Interviewer: How does a small helical binder grip a surface that mixes greasy side chains with polar groups and exposed backbone? The target is a Sel1 repeat protein from cyanobacteria, and the binder has 70 residues.

Target: MSEARFPGYLEYQQQDFEAAWPKVIRAAEAGNAEAQCMVGTLYQLGLGAKIDSDKAIEWYERSSAQGYSVATNNLAGMLAIRGEHERSRQLYRLSRQQGFEHSPTISG

Starting binder: EESEKFEEKVEKFEELAEELGFDEEEVEEVVKFLEKNGGTFDKKHILEIIQDSDPKLQSLIFLFLNVLAQ

Here is the predicted structure of the unmutated complex.
């Protein structure tokens, strides 16, 4: 199915981030968890917006709070690089519980 | 000197992965995958690499992106 889940989804998948940005952010502000995760990625990588890791974390947190496992996984990685290792491990485990079946294997 | 930058990022990634308790074989698989793709740091290319990767490696590839941002 090529039908968009929300405006901007297809542009994002085609990596047209300048076209995707205004549409994805509107969907994210409207509460779409997948769009919120995409906004986080756009800020994390500076795609269509300036890099802003604080905003990336905020948007990932909003998406994760809705149970979107991909956002929980990505949030875990951002906290890991900031040295919050225990919290990062907890979030990787939560992401698996939320349905991210390809979460990395963590011993212990 | 140019390979030193990529190797430095890989070493930091491996250290972080070990600190977090990630499986060594999965980490090595990610490193091999990234090396095969030329070690490019182009943001747009990296997302394409993630889309083409084995889904089980995508989480670790995103962790590597955080190391690259340092």

Designer: It has to cover the greasy patches without stranding polar groups that give up water. Every structure and outcome here is a prediction, untested by experiment.

Interviewer: Report the expected effect on binding of the binder swaps Leu20→Trp + Gly21→Leu + Lys43→His.

Designer: Likely far weaker than the start, which remains the running best. Leu20 originally rests against target Ala80 and His85, loop residue Gly21 hydrogen-bonds to target Ser107, and Lys43 to the backbone of target Leu45. No reliable placement emerges afterward, so crowding is only a guess.

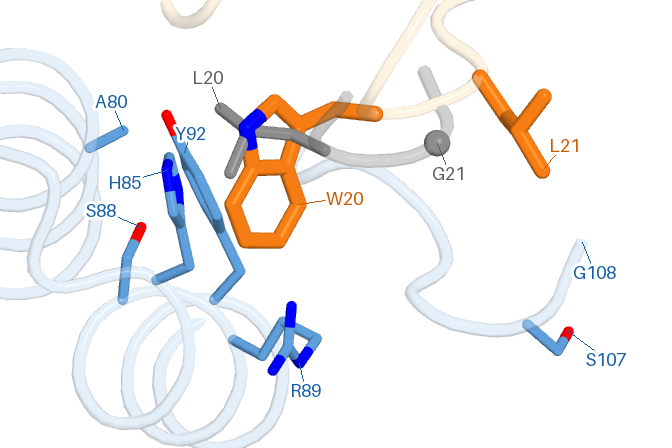
Leu20→Trp and Gly21→Leu near target Ala80, His85 and Ser107, with old side chains gray, new ones orange and target residues blue. Dashes in these pictures mark polar contacts in a single prediction; some don't hold up in repeat predictions, and the text doesn't count them.

Interviewer: Any benefit from Leu16→Phe + Asp23→Thr + Phe62→Leu?

Designer: None; a large loss is predicted. The swaps disturb Leu16 against target Ala80, Ile81 and His85, Asp23 against target Thr105, and Phe62 against target Asn74. The new binding arrangement is too uncertain to single out a cause.

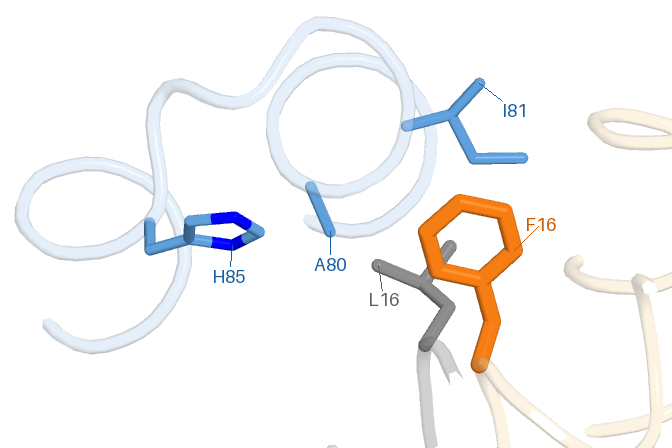
Leu16→Phe beside target Ala80, Ile81 and His85.

Interviewer: Does Leu16→Ala + Glu19→Pro improve or worsen binding?

Designer: Worsens it, in the prediction, and the binder finds no convincing position. Alanine probably leaves leucine's patch underfilled. Proline may distort the first helix, where Glu19 meets target His85 and Arg89.

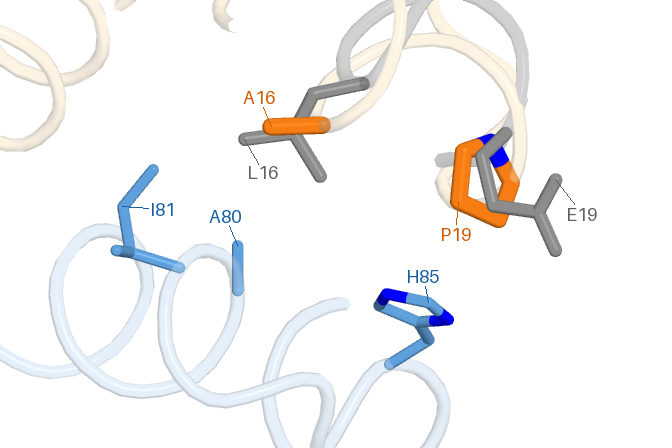
Leu16→Ala and Glu19→Pro near target Ala80, Ile81 and His85.

Interviewer: What is expected of Leu16→Ser + Lys56→Gly?

Designer: Likely impaired binding, again without a dependable structure. Small, polar serine seems a poor partner for target Ala80 and Ile81. Glycine removes the side chain lying against target His102 and may loosen the fourth helix.

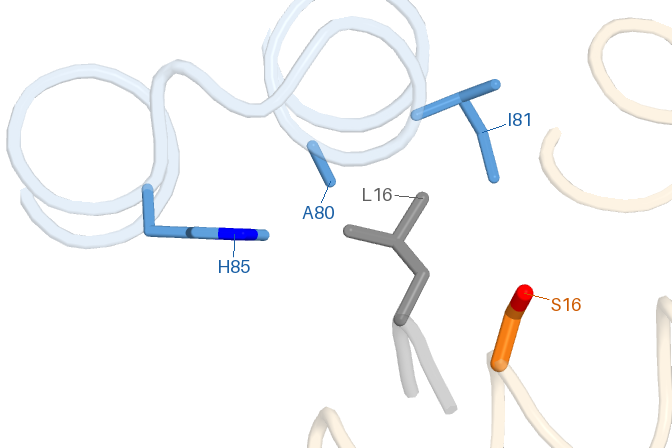
Leu16→Ser beside target Ala80, Ile81 and His85.

Interviewer: Any gain from Phe6→Leu?

Designer: No predicted benefit or harm, so it is not kept. Neither side chain at this first-helix position steadily touches the target. A hydrogen bond from binder Gln51 to target Gln13 disappears without evident cost.

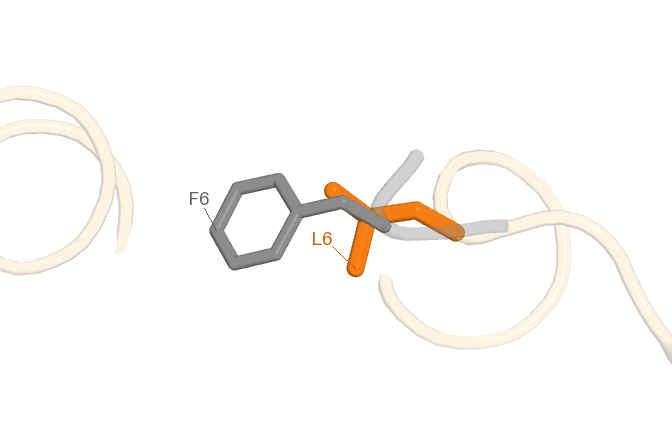
Phe6→Leu, with no target residue close enough to draw.

Interviewer: Does Glu26→Asp help or hurt?

Designer: Neither; the prediction looks neutral, and glutamate stays. From the second helix, Glu26 hydrogen-bonds to target Thr105, including its backbone. Shorter aspartate loses that contact, suggesting these bonds earn little over bonding to water.

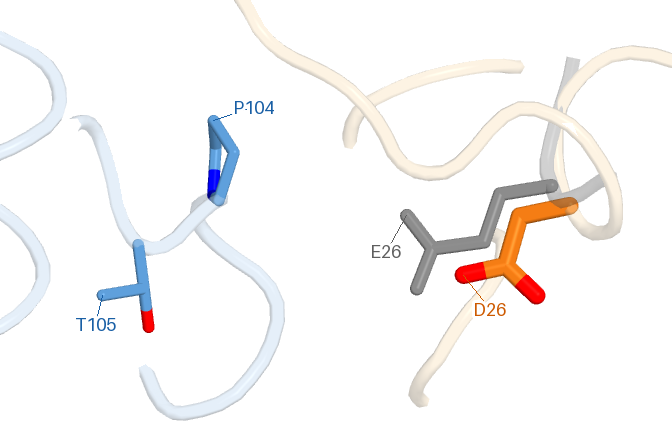
Glu26→Asp near target Pro104 and Thr105.

Interviewer: Give me the outlook for Asn66→Ala + Ala69→Ser.

Designer: Binding is likely improved, making this the running best. In the fourth helix, Asn66 hydrogen-bonds to target Gln44 and touches target Met78 and Ile81. Alanine keeps only the Ile81 contact, while Ser69 now meets Gln44. Removing an amide from greasy surroundings may help, but the swaps share the credit.

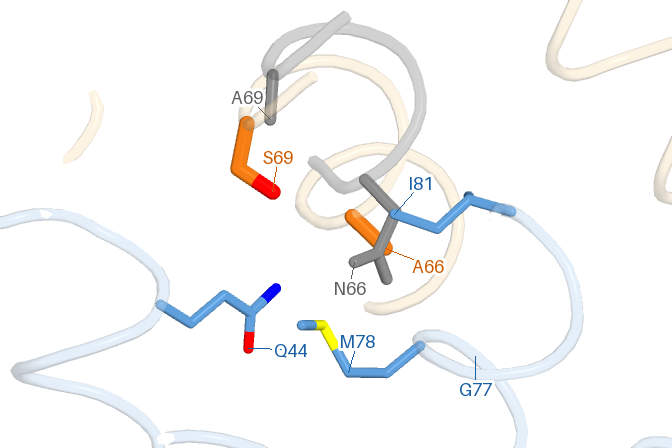
Asn66→Ala and Ala69→Ser among target Gln44, Gly77, Met78 and Ile81.

Interviewer: Any advantage in Gly21→Thr + Lys56→Ser + Gln70→Trp?

Designer: None; it is a predicted liability. Thr21 turns a faint contact with target Ser107 into a backbone hydrogen bond, but Ser56 nearly loses target His102. Trp70 lies against target Ile81, as glutamine does. These contacts leave the decline unexplained.

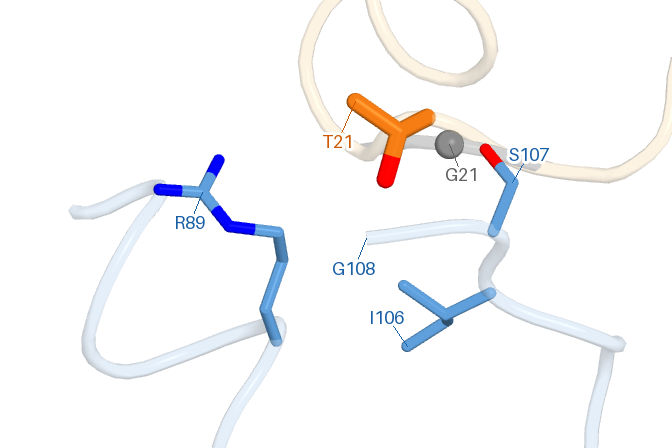
Gly21→Thr near target Arg89, Ile106 and Ser107.

Interviewer: Is binding better or worse with Gln51→Met + Leu65→Met?

Designer: Neither, by the prediction, so the running best stands. Position 51 loses only a marginal contact with target Gln13. Met65 covers target Leu45 as leucine does, so either greasy side chain seems adequate.

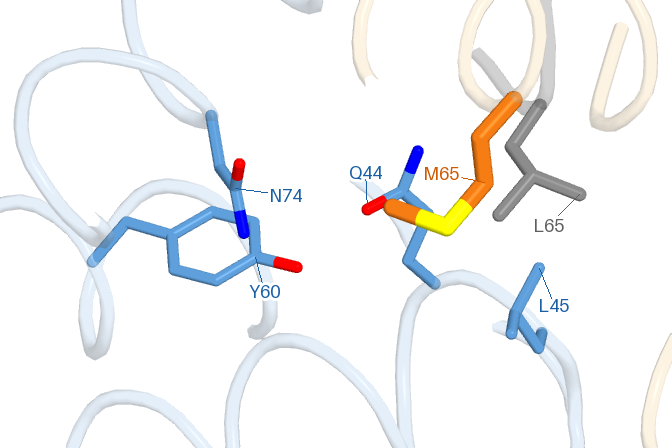
Leu65→Met near target Gln44 and Leu45.

Interviewer: Report the expected outcome of Phe22→Lys + Lys56→Val.

Designer: Likely comparable, and not carried forward. In its loop, Lys22 loses phenylalanine's contact with target Pro104 but keeps target Tyr92, perhaps by laying its hydrocarbon stem along the ring. Val56 still touches target His102.

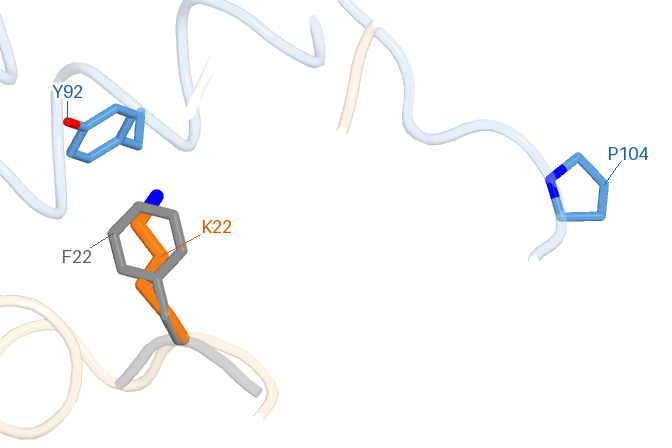
Phe22→Lys beside target Tyr92 and Pro104.

Interviewer: Any benefit from Leu16→Met + Glu48→Asn + Ala66→Met?

Designer: No, binding is predicted to weaken. Met16 retains target Ala80 and Ile81, and Asn48 gains a hydrogen bond to target Gln15. Met66 spreads beyond target Ile81 to Gln44, Asn74, Gly77 and Met78. That could be crowding rather than fit, though the swap is not isolated.

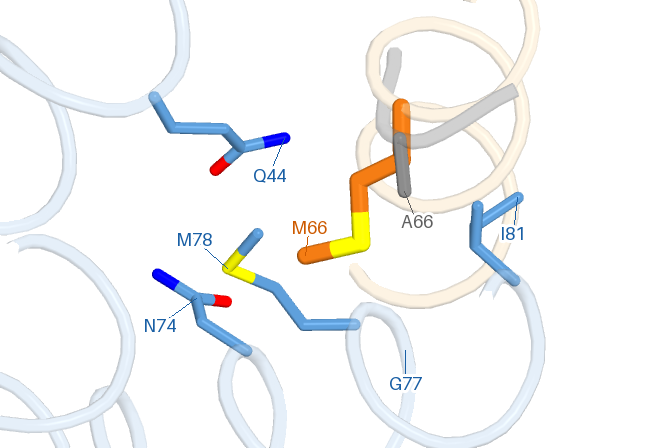
Ala66→Met among target Gln44, Asn74, Gly77, Met78 and Ile81.

Interviewer: Does Glu19→Gln + Gln58→Gly + Ala66→Val strengthen or weaken binding?

Designer: Weakens it, as modelled. Gln19 adds a hydrogen bond to target His85 but drops the negative charge near target Arg89. Gly58 loses a slight touch on target Phe100, and Val66 adds target Gly77 and Met78. Glycine and valine both suit helices poorly, which may outweigh the added contacts.

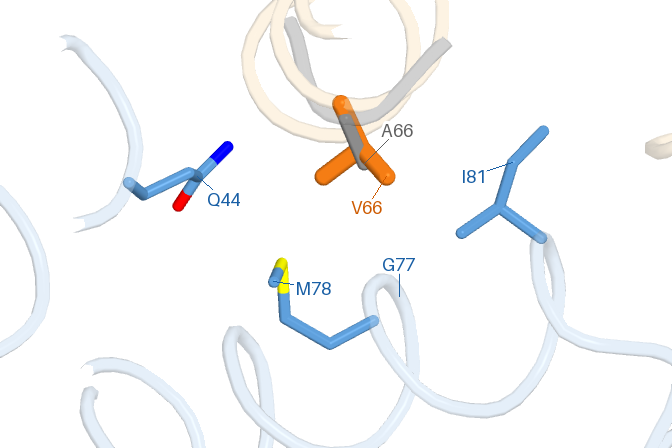
Ala66→Val near target Gly77, Met78 and Ile81.

Interviewer: What is the forecast for Phe22→Trp + Pro55→Asn + Gln58→Met?

Designer: Likely impaired. Trp22 keeps target Tyr92 and Pro104, while Asn55 and Met58 form hydrogen bonds involving backbone with target His102. Meanwhile, binder Leu16 leaves target Ala80, and binder Lys43 leaves target Leu45. Local gains may come at the expense of the overall fit.

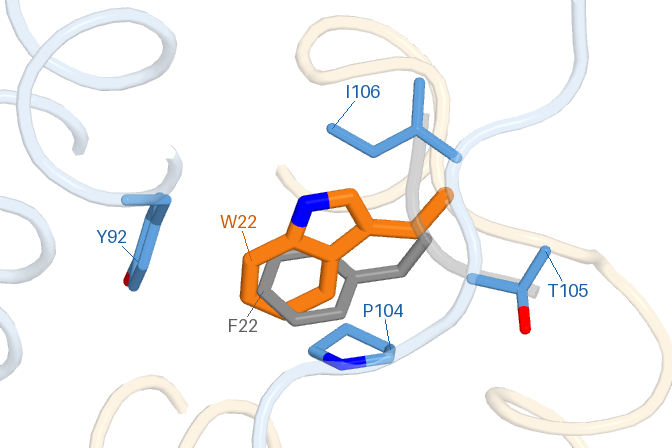
Phe22→Trp near target Tyr92, Pro104 and Ile106.

Interviewer: Anything gained by Lys43→Ala + Lys56→Arg?

Designer: No predicted gain or loss, so both lysines stay. Ala43, in the third helix, still touches target Leu45, and Arg56 only grazes target His102. Neither lysine appears essential.

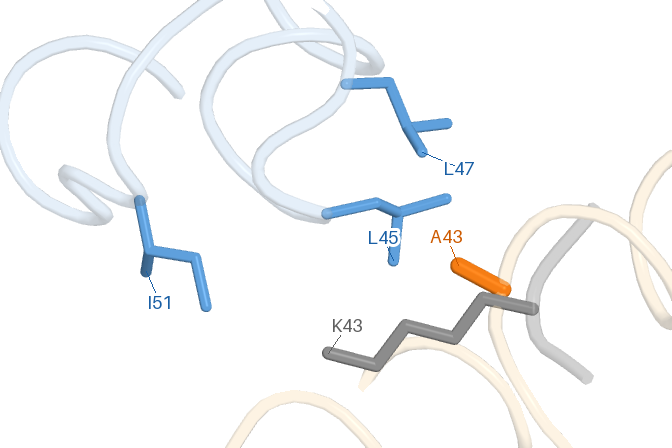
Lys43→Ala near target Leu45 and Leu47.

Interviewer: Can you tell me whether Phe62→Arg improves or worsens binding?

Designer: Improves it in the prediction, and this becomes the running best. Phenylalanine in the fourth helix merely rests against target Asn74, whereas arginine hydrogen-bonds to it. The swap stands alone, so the gain is its own, probably because a polar amide gets a suitable partner.

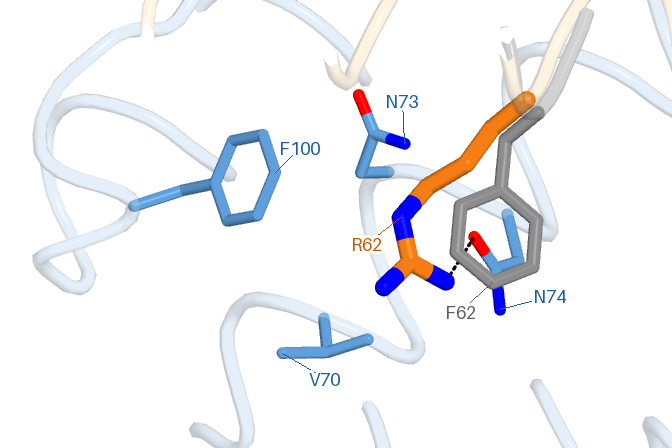
Phe62→Arg near target Asn73, Asn74 and Phe100.

Interviewer: Report the expected effect of Leu20→Val + Arg62→Gln.

Designer: Likely weaker than the running best. Val20 trades target Ala80 and His85 for Tyr92. Gln62 still touches target Asn74 but without the hydrogen bond. Both side chains are shorter, and either loss of reach could matter.

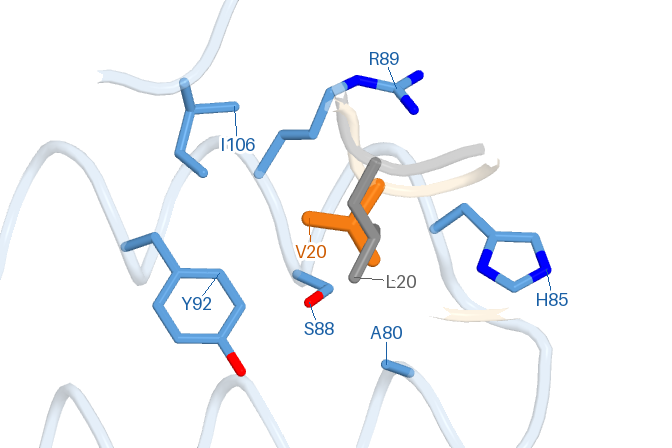
Leu20→Val near target Ala80, His85 and Tyr92.

Interviewer: Any benefit from Glu2→Pro + Glu48→Lys + Gln58→Trp?

Designer: Yes, a large predicted benefit, and all three are kept. Position 2 stays off the interface, and position 48 still just brushes target Gln15. Where Gln58 hardly reaches target Phe100, tryptophan lies against Phe100, Glu101 and Ile106. Binder Arg62 also gains hydrogen bonds to target Thr41 and Tyr60. A broad ring covering this loop is the likeliest explanation, though the other swaps may contribute.

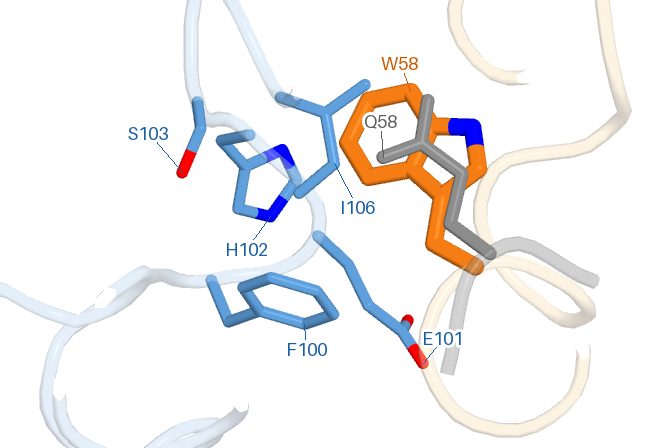
Gln58→Trp beside target Phe100, Glu101 and Ile106.

Interviewer: Which design comes out best overall?

Designer: That last one, carrying Glu2→Pro + Glu48→Lys + Gln58→Trp + Phe62→Arg + Asn66→Ala + Ala69→Ser. It is predicted to bind far better than the start, with a confidently modelled interface.

Final binder: EPSEKFEEKVEKFEELAEELGFDEEEVEEVVKFLEKNGGTFDKKHILKIIQDSDPKLWSLIRLFLAVLSQ

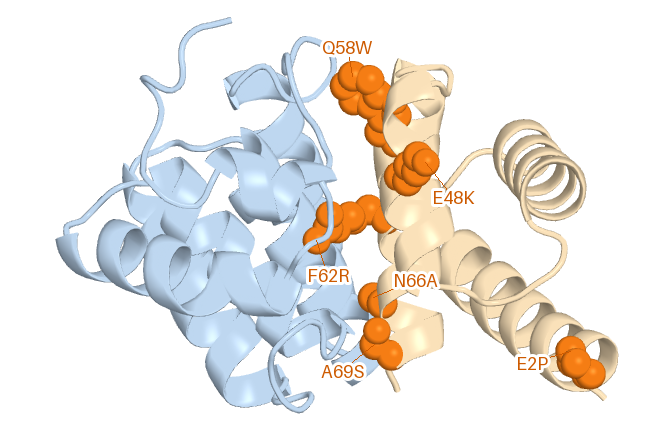
The final complex, with the target pale blue, the binder pale orange and side chains that differ from the start as orange spheres.

Interviewer: So what does this target want from a binder?

Designer: The predictions favor a fourth helix whose chemistry changes along its length. It offers a large aromatic at 58 for target Phe100 and Ile106, and a long hydrogen-bond donor at 62 for target Thr41, Tyr60 and Asn74. Then come a greasy side chain at 65 for target Leu45, a small one at 66 beside target Ile81, and serine at 69 against target Gln44. Only Arg62 shows its benefit in isolation.

In the first helix, they favor keeping Leu16 and Leu20 over target Ala80 and His85, with Glu19 forming a salt bridge to target Arg89. Binder positions 6, 22, 26, 43 and 56 tolerate some change. The predictions discourage replacing those leucines, enlarging Ala66, or putting proline or glycine mid-helix, although each warning rests on combined swaps. Nor do they reward extra contacts as such, since several designs add hydrogen bonds and still fare worse.